An arginine on a helix of the target, the type I-E CRISPR-associated protein Cse2/CasB from Alphaproteobacteria, marks the site where a nanobody (VHH) is modeled to bind. In the starting design, this arginine lies against a valine of the binder's CDR3 loop and forms a salt bridge with the aspartate that follows it. CDR3 also runs along the target's N-terminal segment, while CDR1 and CDR2 meet the surrounding surface. All structures and binding changes described here are computed predictions, not measurements.

Target sequence: MNDDPASPGAVILGWWGQNIGLRDSGAARALAARLRRNTDVEILCEAPVQELAPKLGLNSAGNARRLLRLVRVLAEFRDNSAESFAHRLGGSDPVLSPARFQRLLRADGDELTTALIRAARMLGPVETRRCNIARLGQDLLYWNDTTRMRWSFDYFHAPQPEAPQPIATETPA

Starting design: QLQLVESGGGLVQAGGSMRLSCAASRNITPAWAGWHRQAPGKQRELVAKIIGENPSYADSVKGRFTISRDNTKNTVYLQMNSLKVEDTAVYYCAAIFASSVDYYWGQGTQVTVSS

Structure prediction before any mutation:
Amino acid sequence: MNDDPASPGAVILGWWGQNIGLRDSGAARALAARLRRNTDVEILCEAPVQELAPKLGLNSAGNARRLLRLVRVLAEFRDNSAESFAHRLGGSDPVLSPARFQRLLRADGDELTTALIRAARMLGPVETRRCNIARLGQDLLYWNDTTRMRWSFDYFHAPQPEAPQPIATETPA
Amino acid sequence: QLQLVESGGGLVQAGGSMRLSCAASRNITPAWAGWHRQAPGKQRELVAKIIGENPSYADSVKGRFTISRDNTKNTVYLQMNSLKVEDTAVYYCAAIFASSVDYYWGQGTQVTVSS
């Protein structure tokens, strides 16, 4: 039986779930804390980080910055949910102001990583932070103009697939 | 198109048990699967999830609910034991499949726990 190839986002979600998103695991909490605070070299020495790199084609020094951004930002989240990160930041009463969001979209390199981490922390305490991890991971892996445009629409809550609502004719017996 | 279909809901007395099923319309492996519930006037909440083979539960259901899956049937289950009136809600399954980054939702199934 052959499934379709896994998306990079789904690979990242699986890795995050095994290593960070285990709410009842002291080891997961400890790893996440190290990813949030430790130096670049210390993070690159983590076995789970080195296990992720080849799955994404990032197992080289030339890709270290992309790998570091990915794992640092993902470590800011403890749960997976339907909404994208940009959606969580935006809306009619936004967590991250439109001016700060525009600055985030213009950021590059280490400035981008810092801006993303600061934005995640504005969502609240680490134990309450959630978003669509697969989409965040894929977007960070492919941070380009198409991604930035999608984040802009998400931030302003443009229409996207909604959870279904109960059908009125299906009331309980 | 890829669909999630819930079944197994209905009416049950407090203290009773019920198993919900969520079947995918394609033979495709979920990267993440979960059960949410929404009681009248409440926000939808995640009550159980499974990533790979690692289940996790909301505190309100821990020890009473068990999430599991059978990849040969492309089905995710929620076994609910020691049901309480406050478990009354519409239960939704959700998944992110291996080939996607999007959250897929089922249509929901009503669970009503009577005292």
């Amino acid at each position: 039986m052959n499934d379709d190839p896994a998306s990079p986002g789904a690979v990242i979600l699986g890795w995050w779930g095994q290593n960070i998103g285990l709410r009842d695991s002291g080891a997961a909490r400890a790893l996440a804390a190290r990813l949030r605070r430790n130096t670049d070299v210390e993070i690159l020495c983590e076995a789970p980080v080195q296990e992720l790199a080849p799955k994404l084609g990032l197992n080289s020094a030339g890709n270290a910055r992309r790998l570091l951004r990915l794992v640092r930002v993902l470590a800011e989240f403890r749960d997976n949910s339907a909404e994208s990160f940009a959606h969580r930041l935006g809306g009619s009463d936004p967590v991250l102001s439109p001016a700060r969001f525009q600055r985030l979209l213009r950021a590059d390199g280490d400035e981008l990583t810092t801006a993303l981490i600061r934005a995640a922390r504005m969502l609240g305490p680490v134990e309450t932070r959630r978003c669509n991890i697969a989409r965040l991971g894929q977007d960070l892996l492919y941070w380009n103009d198409t991604t930035r445009m999608r984040w802009s629409f998400d931030y302003f809550h443009a229409p996207q697939p909604e959870a279904p609502q109960p059908i009125a004719t299906e009331t309980p017996a | 198109q890829l669909q999630l279909v819930e079944s197994g809901g209905g009416l049950v007395q407090a203290g009773g048990s019920m198993r919900l099923s969520c079947a995918a319309s394609r033979n495709i492996t979920p990267a993440w699967a979960g059960w949410h519930r929404q009681a009248p006037g409440k926000q939808r909440e995640l009550v159980a999830k499974i990533i790979g083979e690692n289940p996790s539960y909301a505190d309100s259901v821990k020890g009473r609910f068990t999430i599991s899956r059978d990849n040969t049937k492309n089905t995710v289950y929620l076994q609910m034991n020691s049901l309480k009136v406050e478990d009354t809600a519409v239960y939704y399954c959700a998944a992110i499949f291996a080939s996607s980054v999007d959250y897929y939702w089922g249509q929901g199934t009503q669970v009503t726990v009577s005292s």

Residues are numbered sequentially along each chain, not by an antibody scheme. Each trial edits the binder's parent sequence, meaning the best design up to that point.

Trial 1 combines Asn27→Asp in CDR1 with Ser56→Tyr in CDR2. The original residues only graze target Asp3 and Arg23, respectively. Against the parent sequence, the variant is predicted to lose heavily on affinity. It has no reliable placement on the target, so contacts cannot explain the loss, and neither edit can be singled out.

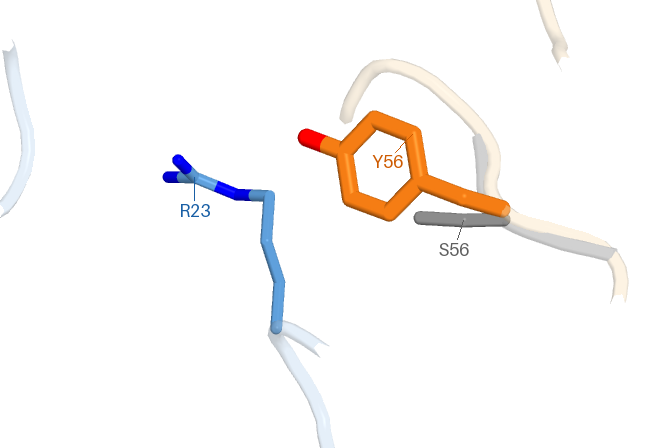
Ser56→Tyr near target Arg23, with the variant laid onto the earlier pose, the old side chain gray, the new one orange and the target blue. These views use one predicted model apiece and draw its polar contacts as dashes; the text counts only contacts that most of the models share.

Trial 2 makes two CDR3 edits, Ala98→Ile and Val101→Thr. Ala98 shares a backbone-to-backbone hydrogen bond with target Ser7. Val101 sits against target Gly9, Ala134, Arg135 and Gln138, all in helices, and makes a backbone hydrogen bond to target Asn132. With both edits installed, the nanobody is expected to be a superior binder, and it becomes the parent sequence. The earlier contacts persist, while Ile98 adds packing against target Ala6 and Thr101 a hydrogen bond to target Arg135. Framework residues Arg44, Val90 and Trp105 also reach target Pro164, Ile167 and Ala82, respectively. Either edit, or both, could account for the gain.

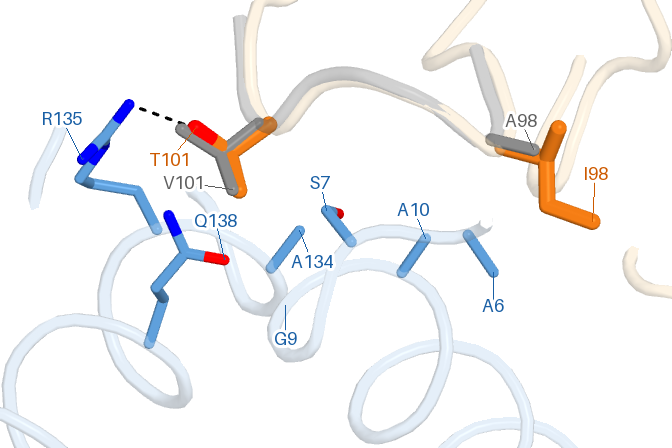
Ala98→Ile and Val101→Thr, with target Ala6, Ser7, Gly9, Ala134, Arg135 and Gln138.

Trial 3 introduces Ile98→Glu, replacing the side chain that rests on target Ala6. When this edit is modeled, the complex is strongly destabilized. Glu98 keeps the local contacts and adds a backbone hydrogen bond to target Ser7. In the framework, Tyr92 gains target Pro166, while Arg44 and Val90 lose their recent contacts. The likely cost is a negative charge placed against a nonpolar side chain, close in sequence to target Asp3 and Asp4.

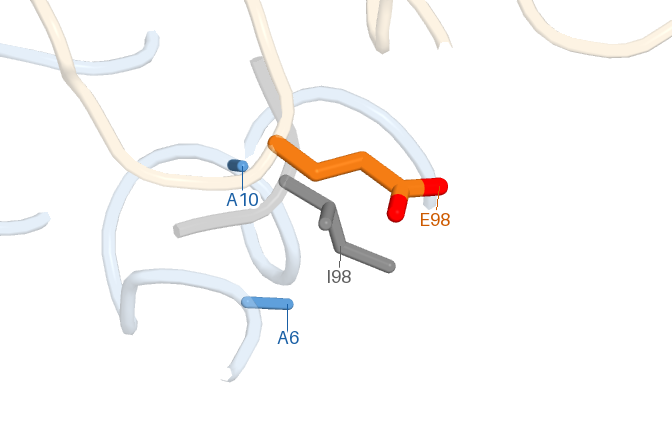
Ile98→Glu beside target Ala6 and Ala10.

Trial 4 tests Thr101→Met, at the threonine that nestles against the target's helices and hydrogen bonds to its Arg135. The variant falls far behind the parent sequence in predicted affinity. No dependable binding geometry emerges. Methionine is longer and lacks a hydroxyl, so it may not fit the space that valine and threonine occupy.

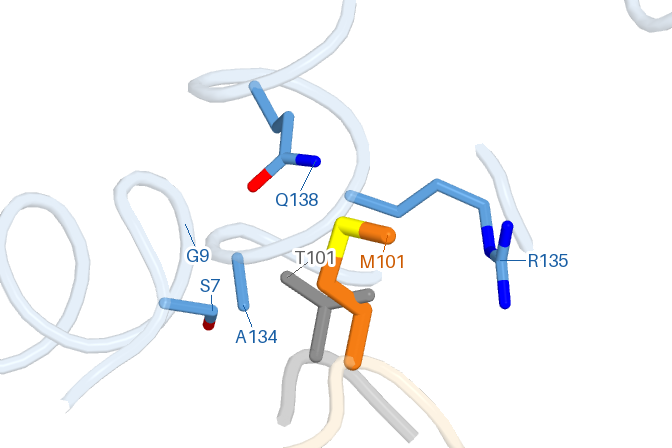
Thr101→Met among target Gly9, Ala134, Arg135 and Gln138.

Trial 5 makes Tyr103→Pro in CDR3, where the tyrosine lies against target loop residues Ser81 and Ala82. With proline installed, the nanobody is expected to be a far inferior binder. Its position on the target becomes uncertain. Proline removes the broad aromatic surface and restricts the backbone, and either change could unsettle CDR3.

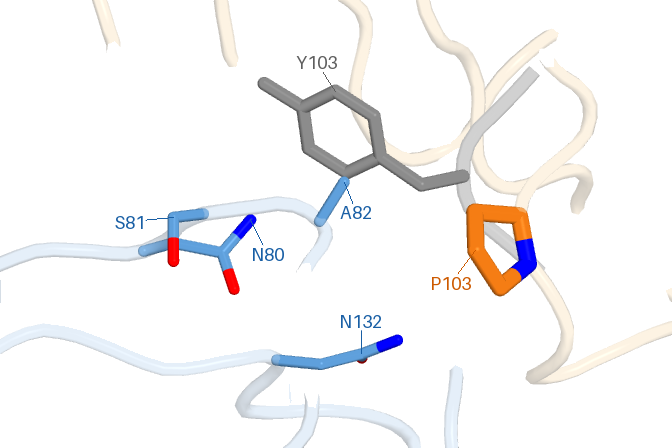
Tyr103→Pro near target Asn80, Ser81, Ala82 and Asn132.

Trial 6 pairs Ile98→Asp with Thr101→Ala, changing the residues that meet target Ala6 and the helical patch around target Arg135. When the pair is modeled, the complex is greatly destabilized. The prediction is too uncertain to assign new contacts. Aspartate may carry the same charge penalty as glutamate at position 98, and alanine may underfill the patch, but the two effects are not separated.

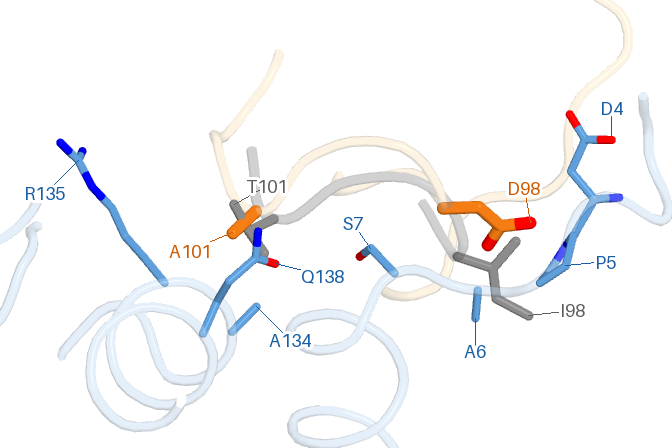
Ile98→Asp and Thr101→Ala, with target Asp4, Ala6, Ser7, Ala134, Arg135 and Gln138.

Trial 7 combines Lys49→Gln in CDR2 with Tyr103→Thr. Lys49 forms a salt bridge with target Asp79, and Tyr103 covers target Ser81 and Ala82. Against the parent sequence, this variant loses on predicted affinity. Gln49 hydrogen bonds to target Asp79, while Thr103 touches target Ala82 and hydrogen bonds to its backbone and to target Asn132. Elsewhere, binder Ile51 and Ile98 gain contacts and Val90 loses one. The new neutral bonds apparently do not make up for a charge pair and an aromatic ring, though each edit's share is unknown.

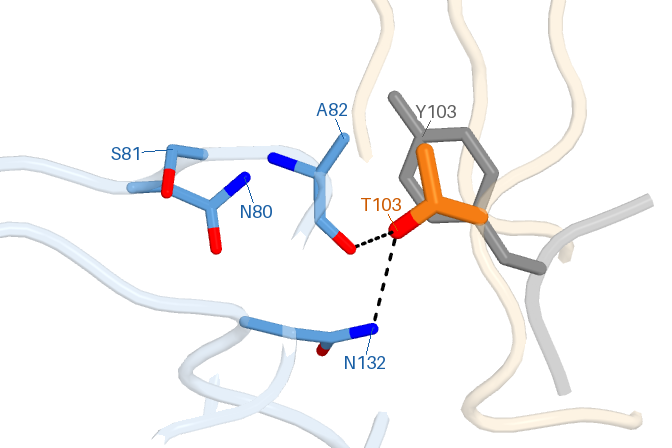
Tyr103→Thr near target Asn80, Ser81, Ala82 and Asn132.

Trial 8 tests Thr101→Ile, exchanging the hydroxyl beside target Arg135 for an ethyl group. With isoleucine installed, the design is predicted to bind much more weakly. It cannot be placed on the target with confidence. Because the similarly nonpolar valine is accommodated in the starting design, excess size is a likelier cause than the missing hydroxyl alone.

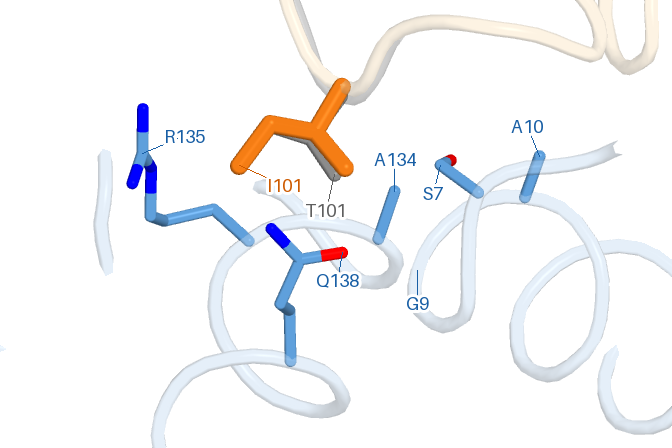
Thr101→Ile among target Gly9, Ala10, Ala134, Arg135 and Gln138.

Trial 9 makes Ser100→Gly, at a CDR3 residue with a backbone hydrogen bond to target Ser7. When the edit is modeled, the complex is stabilized, and Gly100 joins Ile98 and Thr101 in the parent sequence. Glycine keeps the bond, and binder Ile98 gains another backbone bond to the same serine, although the framework contacts gained in trial 2 disappear. Glycine's small size and conformational freedom may let CDR3 settle more comfortably along the target's N-terminal segment.

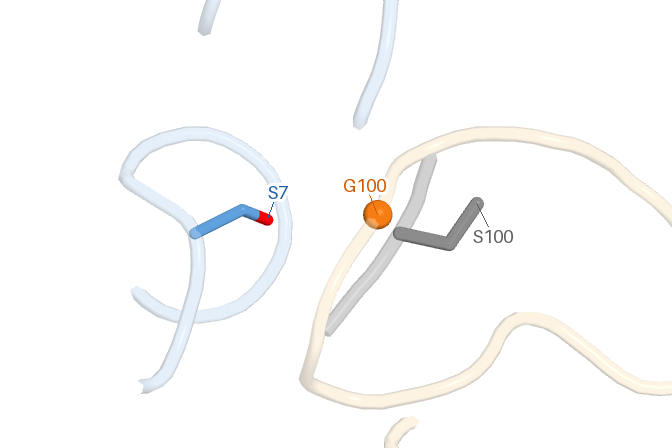
Ser100→Gly beside target Ser7.

Trial 10 introduces Thr101→Glu, where the threonine now contacts target Ala134, Arg135 and Gln138 and hydrogen bonds to the arginine. Against the parent sequence, the variant loses by a wide margin in computed affinity. Glu101 retains the packing and the backbone bond to target Asn132, but makes neither a hydrogen bond nor a salt bridge with target Arg135. Binder Ile98 also loses its added backbone bond. An opposite charge nearby seems of little use when the side chain is too long for its position.

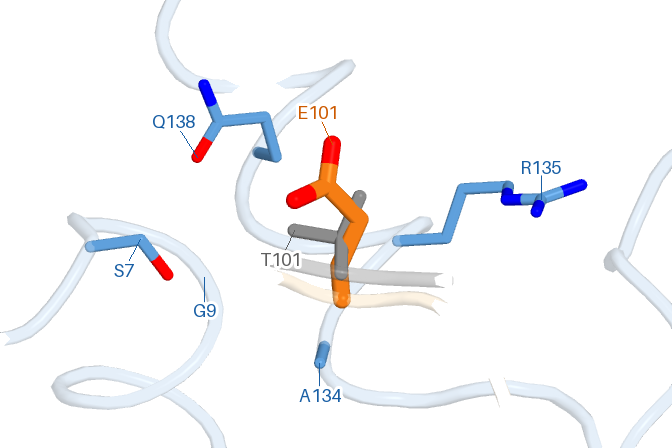
Thr101→Glu among target Ser7, Ala134, Arg135 and Gln138.

Trial 11 tests Tyr103→His, changing the ring that lies on target Ser81 and Ala82. With histidine installed, the nanobody is expected to be a much poorer binder. His103 still touches both residues and adds a hydrogen bond to the backbone of target Ser81, but the binder shifts on the target. Together with the proline and threonine variants, this suggests that tyrosine's larger ring matters more than an extra polar contact.

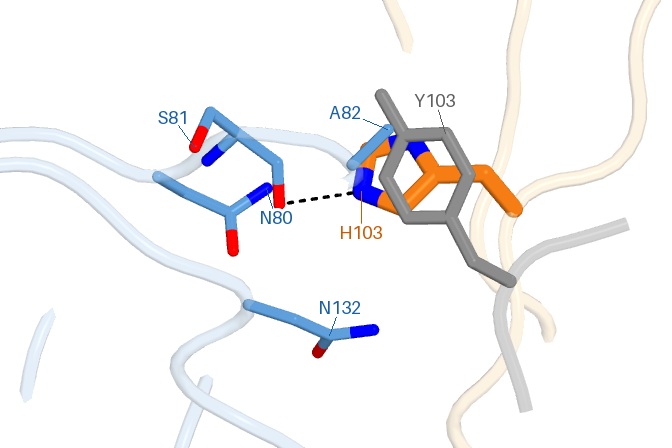
Tyr103→His near target Asn80, Ser81, Ala82 and Asn132.

Trial 12 combines Trp32→Glu in CDR1 with the reversion Gly100→Ser. Trp32 rests against target Leu13 and Asn80, and Gly100 bonds through its backbone to target Ser7. When both edits are modeled, the complex is destabilized. The binder adopts a different pose, with Glu32 hydrogen bonded to target Asn80 and Ser100 making a backbone bond to target Asn132. Trial 9 suggests that the reversion contributes, and the cost of losing tryptophan's nonpolar surface is not isolated.

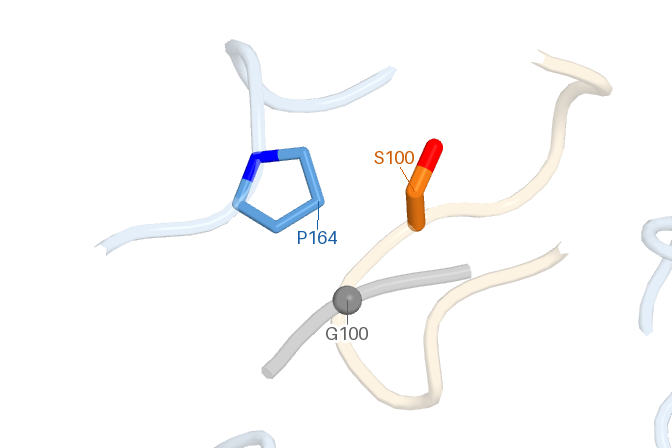
Gly100→Ser and target Pro164, with the old binder laid onto the new pose.

Trial 13 makes adjacent CDR1 edits, Arg26→His and Asn27→Val. Arg26 forms a salt bridge with target Asp4, while Asn27 only brushes target Met1 and Asn2. The variant roughly ties on predicted affinity, and the parent sequence is retained. His26 makes marginal contact with target Asp4, and Val27 has no consistent partner. As the pose shifts, binder Ala31, Ile51 and Tyr103 gain contacts with target Leu13, Leu22 and Asn80, respectively. Binder Trp32 leaves target Leu13, Ile51 leaves target Trp16, and Lys62 loses a salt bridge to target Asp24. These gains and losses may approximately cancel.

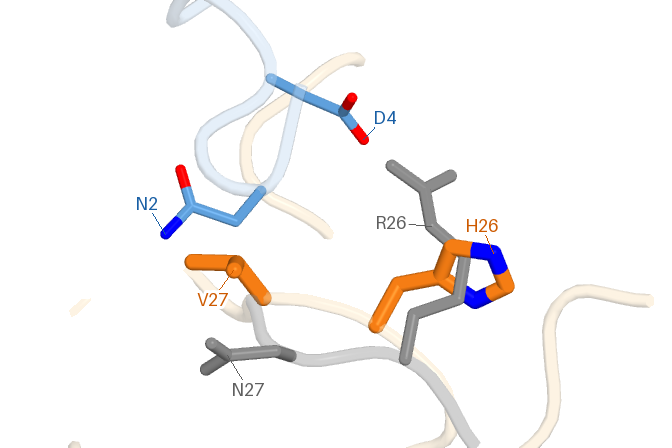
Arg26→His and Asn27→Val near target Asn2 and Asp4, with the old binder laid onto the new pose.

Trial 14 tests Ser99→Tyr, at a CDR3 serine that sits against target Asp4. With tyrosine installed, the design is predicted to be a markedly inferior binder. Tyr99 contacts target Asp4 and Pro5, but the pose moves and binder Ile98 loses its added bond to target Ser7. The bulky ring probably finds room only by displacing the loop.

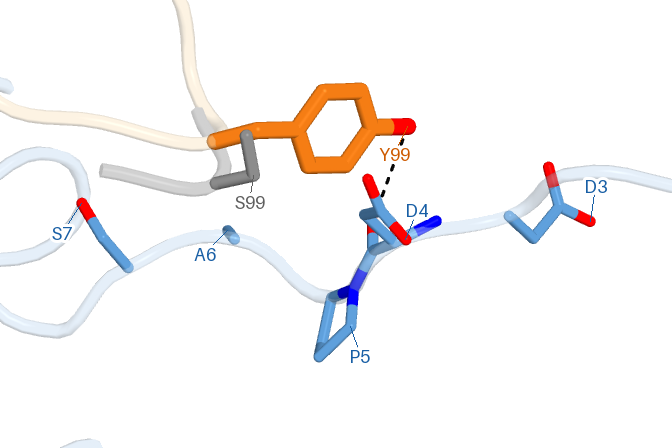
Ser99→Tyr alongside target Asp3 through Ser7.

Trial 15 makes Ser99→Leu, again at the residue touching target Asp4. When leucine is modeled here, the complex is destabilized. Leu99 keeps the same contact, so the contacts alone do not explain the decline. A nonpolar side chain may shield the aspartate from water without offering a hydrogen bond in return.

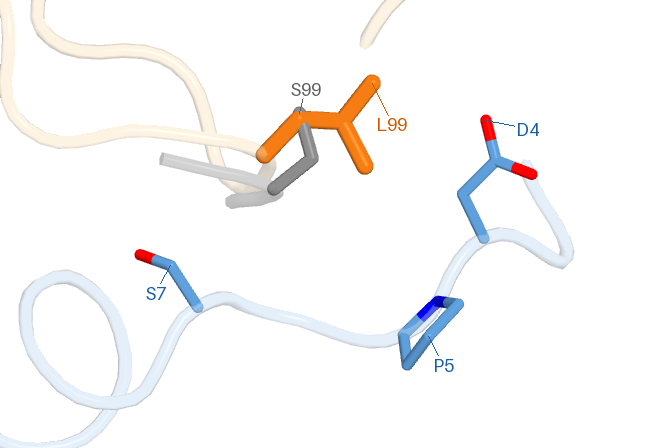
Ser99→Leu beside target Asp4, Pro5 and Ser7.

Trial 16 introduces Ser99→Asn, replacing the same serine beside target Asp4. Against the parent sequence, the variant wins on predicted affinity, and the edit is carried forward. Asn99 hydrogen bonds to target Asp4 and binder Trp105 regains target Ala82, although Ile98 gives up its added bond to target Ser7. A compact amide seems to reach the aspartate better than serine does, without tyrosine's bulk or leucine's nonpolar tip.

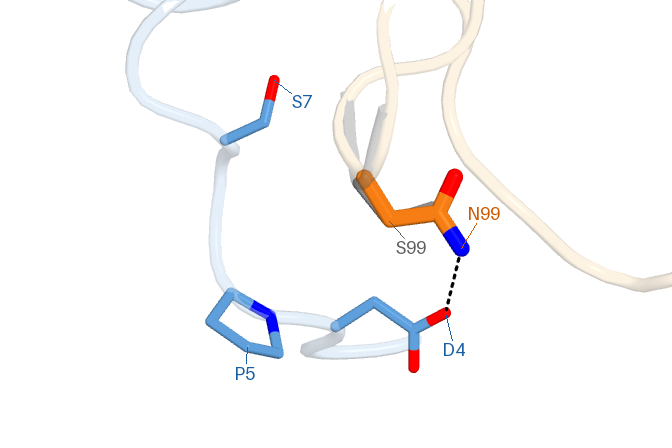
Ser99→Asn beside target Asp4, Pro5 and Ser7.

Trial 17 tests Ile51→Leu in CDR2, where the isoleucine lies against Gly17 on a target helix. With leucine installed, the nanobody is expected to bind far less well. Leu51 finds no stable contact, the binder shifts, and its Trp105 leaves target Ala82. The two side chains are isomers, so shape is the likely cause: branching next to the backbone may suit the flat surface that glycine leaves on a helix.

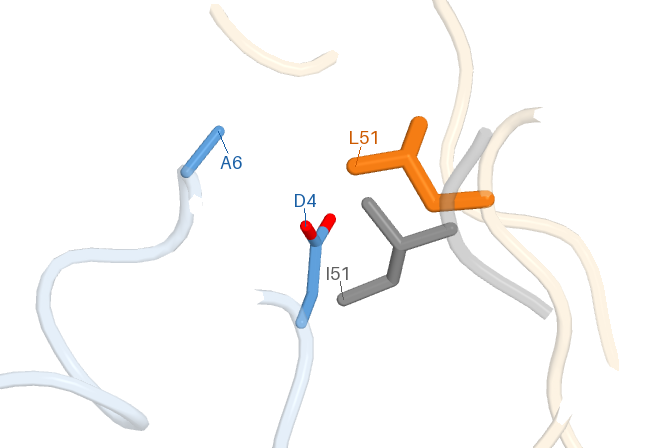
Ile51→Leu and target Asp4 and Ala6, with the old binder laid onto the new pose.

Trial 18 makes Arg26→Thr, at the CDR1 arginine paired with target Asp4. When this edit is modeled, the complex is severely destabilized. Thr26 has no persistent contact with the target. Loss of the salt bridge is a plausible cause, although trial 13 loses it at no clear cost, perhaps because that variant's shifted pose supplies compensating contacts.

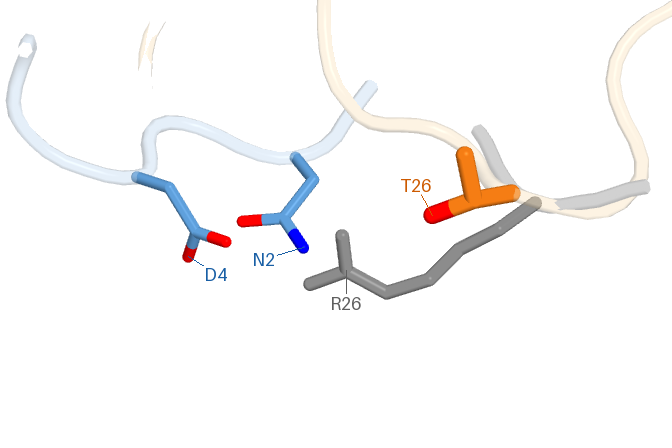
Arg26→Thr near target Asn2 and Asp4.

The best design overall is the one from trial 16, which carries Ala98→Ile, Ser99→Asn, Ser100→Gly and Val101→Thr. It is predicted to bind far better than the starting design, and its interface is modeled with confidence.

Final design: QLQLVESGGGLVQAGGSMRLSCAASRNITPAWAGWHRQAPGKQRELVAKIIGENPSYADSVKGRFTISRDNTKNTVYLQMNSLKVEDTAVYYCAAIFINGTDYYWGQGTQVTVSS

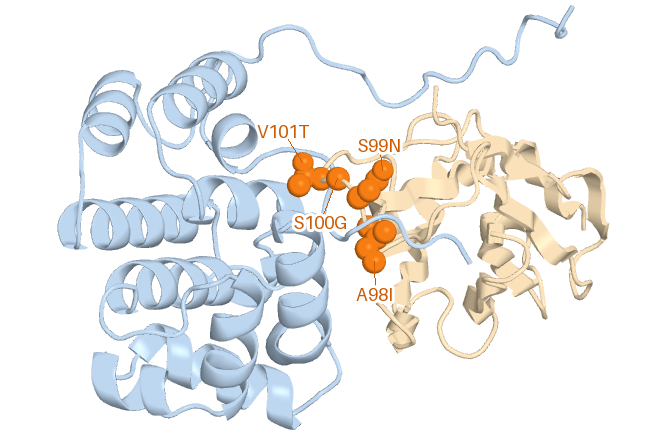
The whole final complex, with the target pale blue, the binder pale orange and the side chains that differ from the start as orange spheres.

For this target, the predictions favor a CDR3 that fits closely between the N-terminal segment and the helix bearing Arg135. Binder positions 98 and 100 hold target Ser7 through backbone hydrogen bonds, with glycine preferred over serine at 100. Nonpolar Ile98 suits target Ala6, and position 99 favors a compact hydrogen bond donor, asparagine, for target Asp4. Position 101 calls for a small branched side chain against target Ala134, Arg135 and Gln138. Threonine serves there, but its gain is seen only together with Ile98, and its hydrogen bond to the arginine is absent from the final model.

Around this core, the predictions favor keeping the large ring of binder Tyr103 on target Ser81 and Ala82, the shape of Ile51 on target Gly17, and the long, positive Arg26 beside target Asp4. Binder Trp32 on target Leu13 and Asn80, and Lys49 paired with target Asp79, also appear worth keeping, although that evidence comes from combined edits. The predictions disfavor an acidic residue at binder position 98, bulky or nonpolar residues at 99, side chains larger than valine or threonine at 101, and smaller replacements at 103, even when they add a hydrogen bond.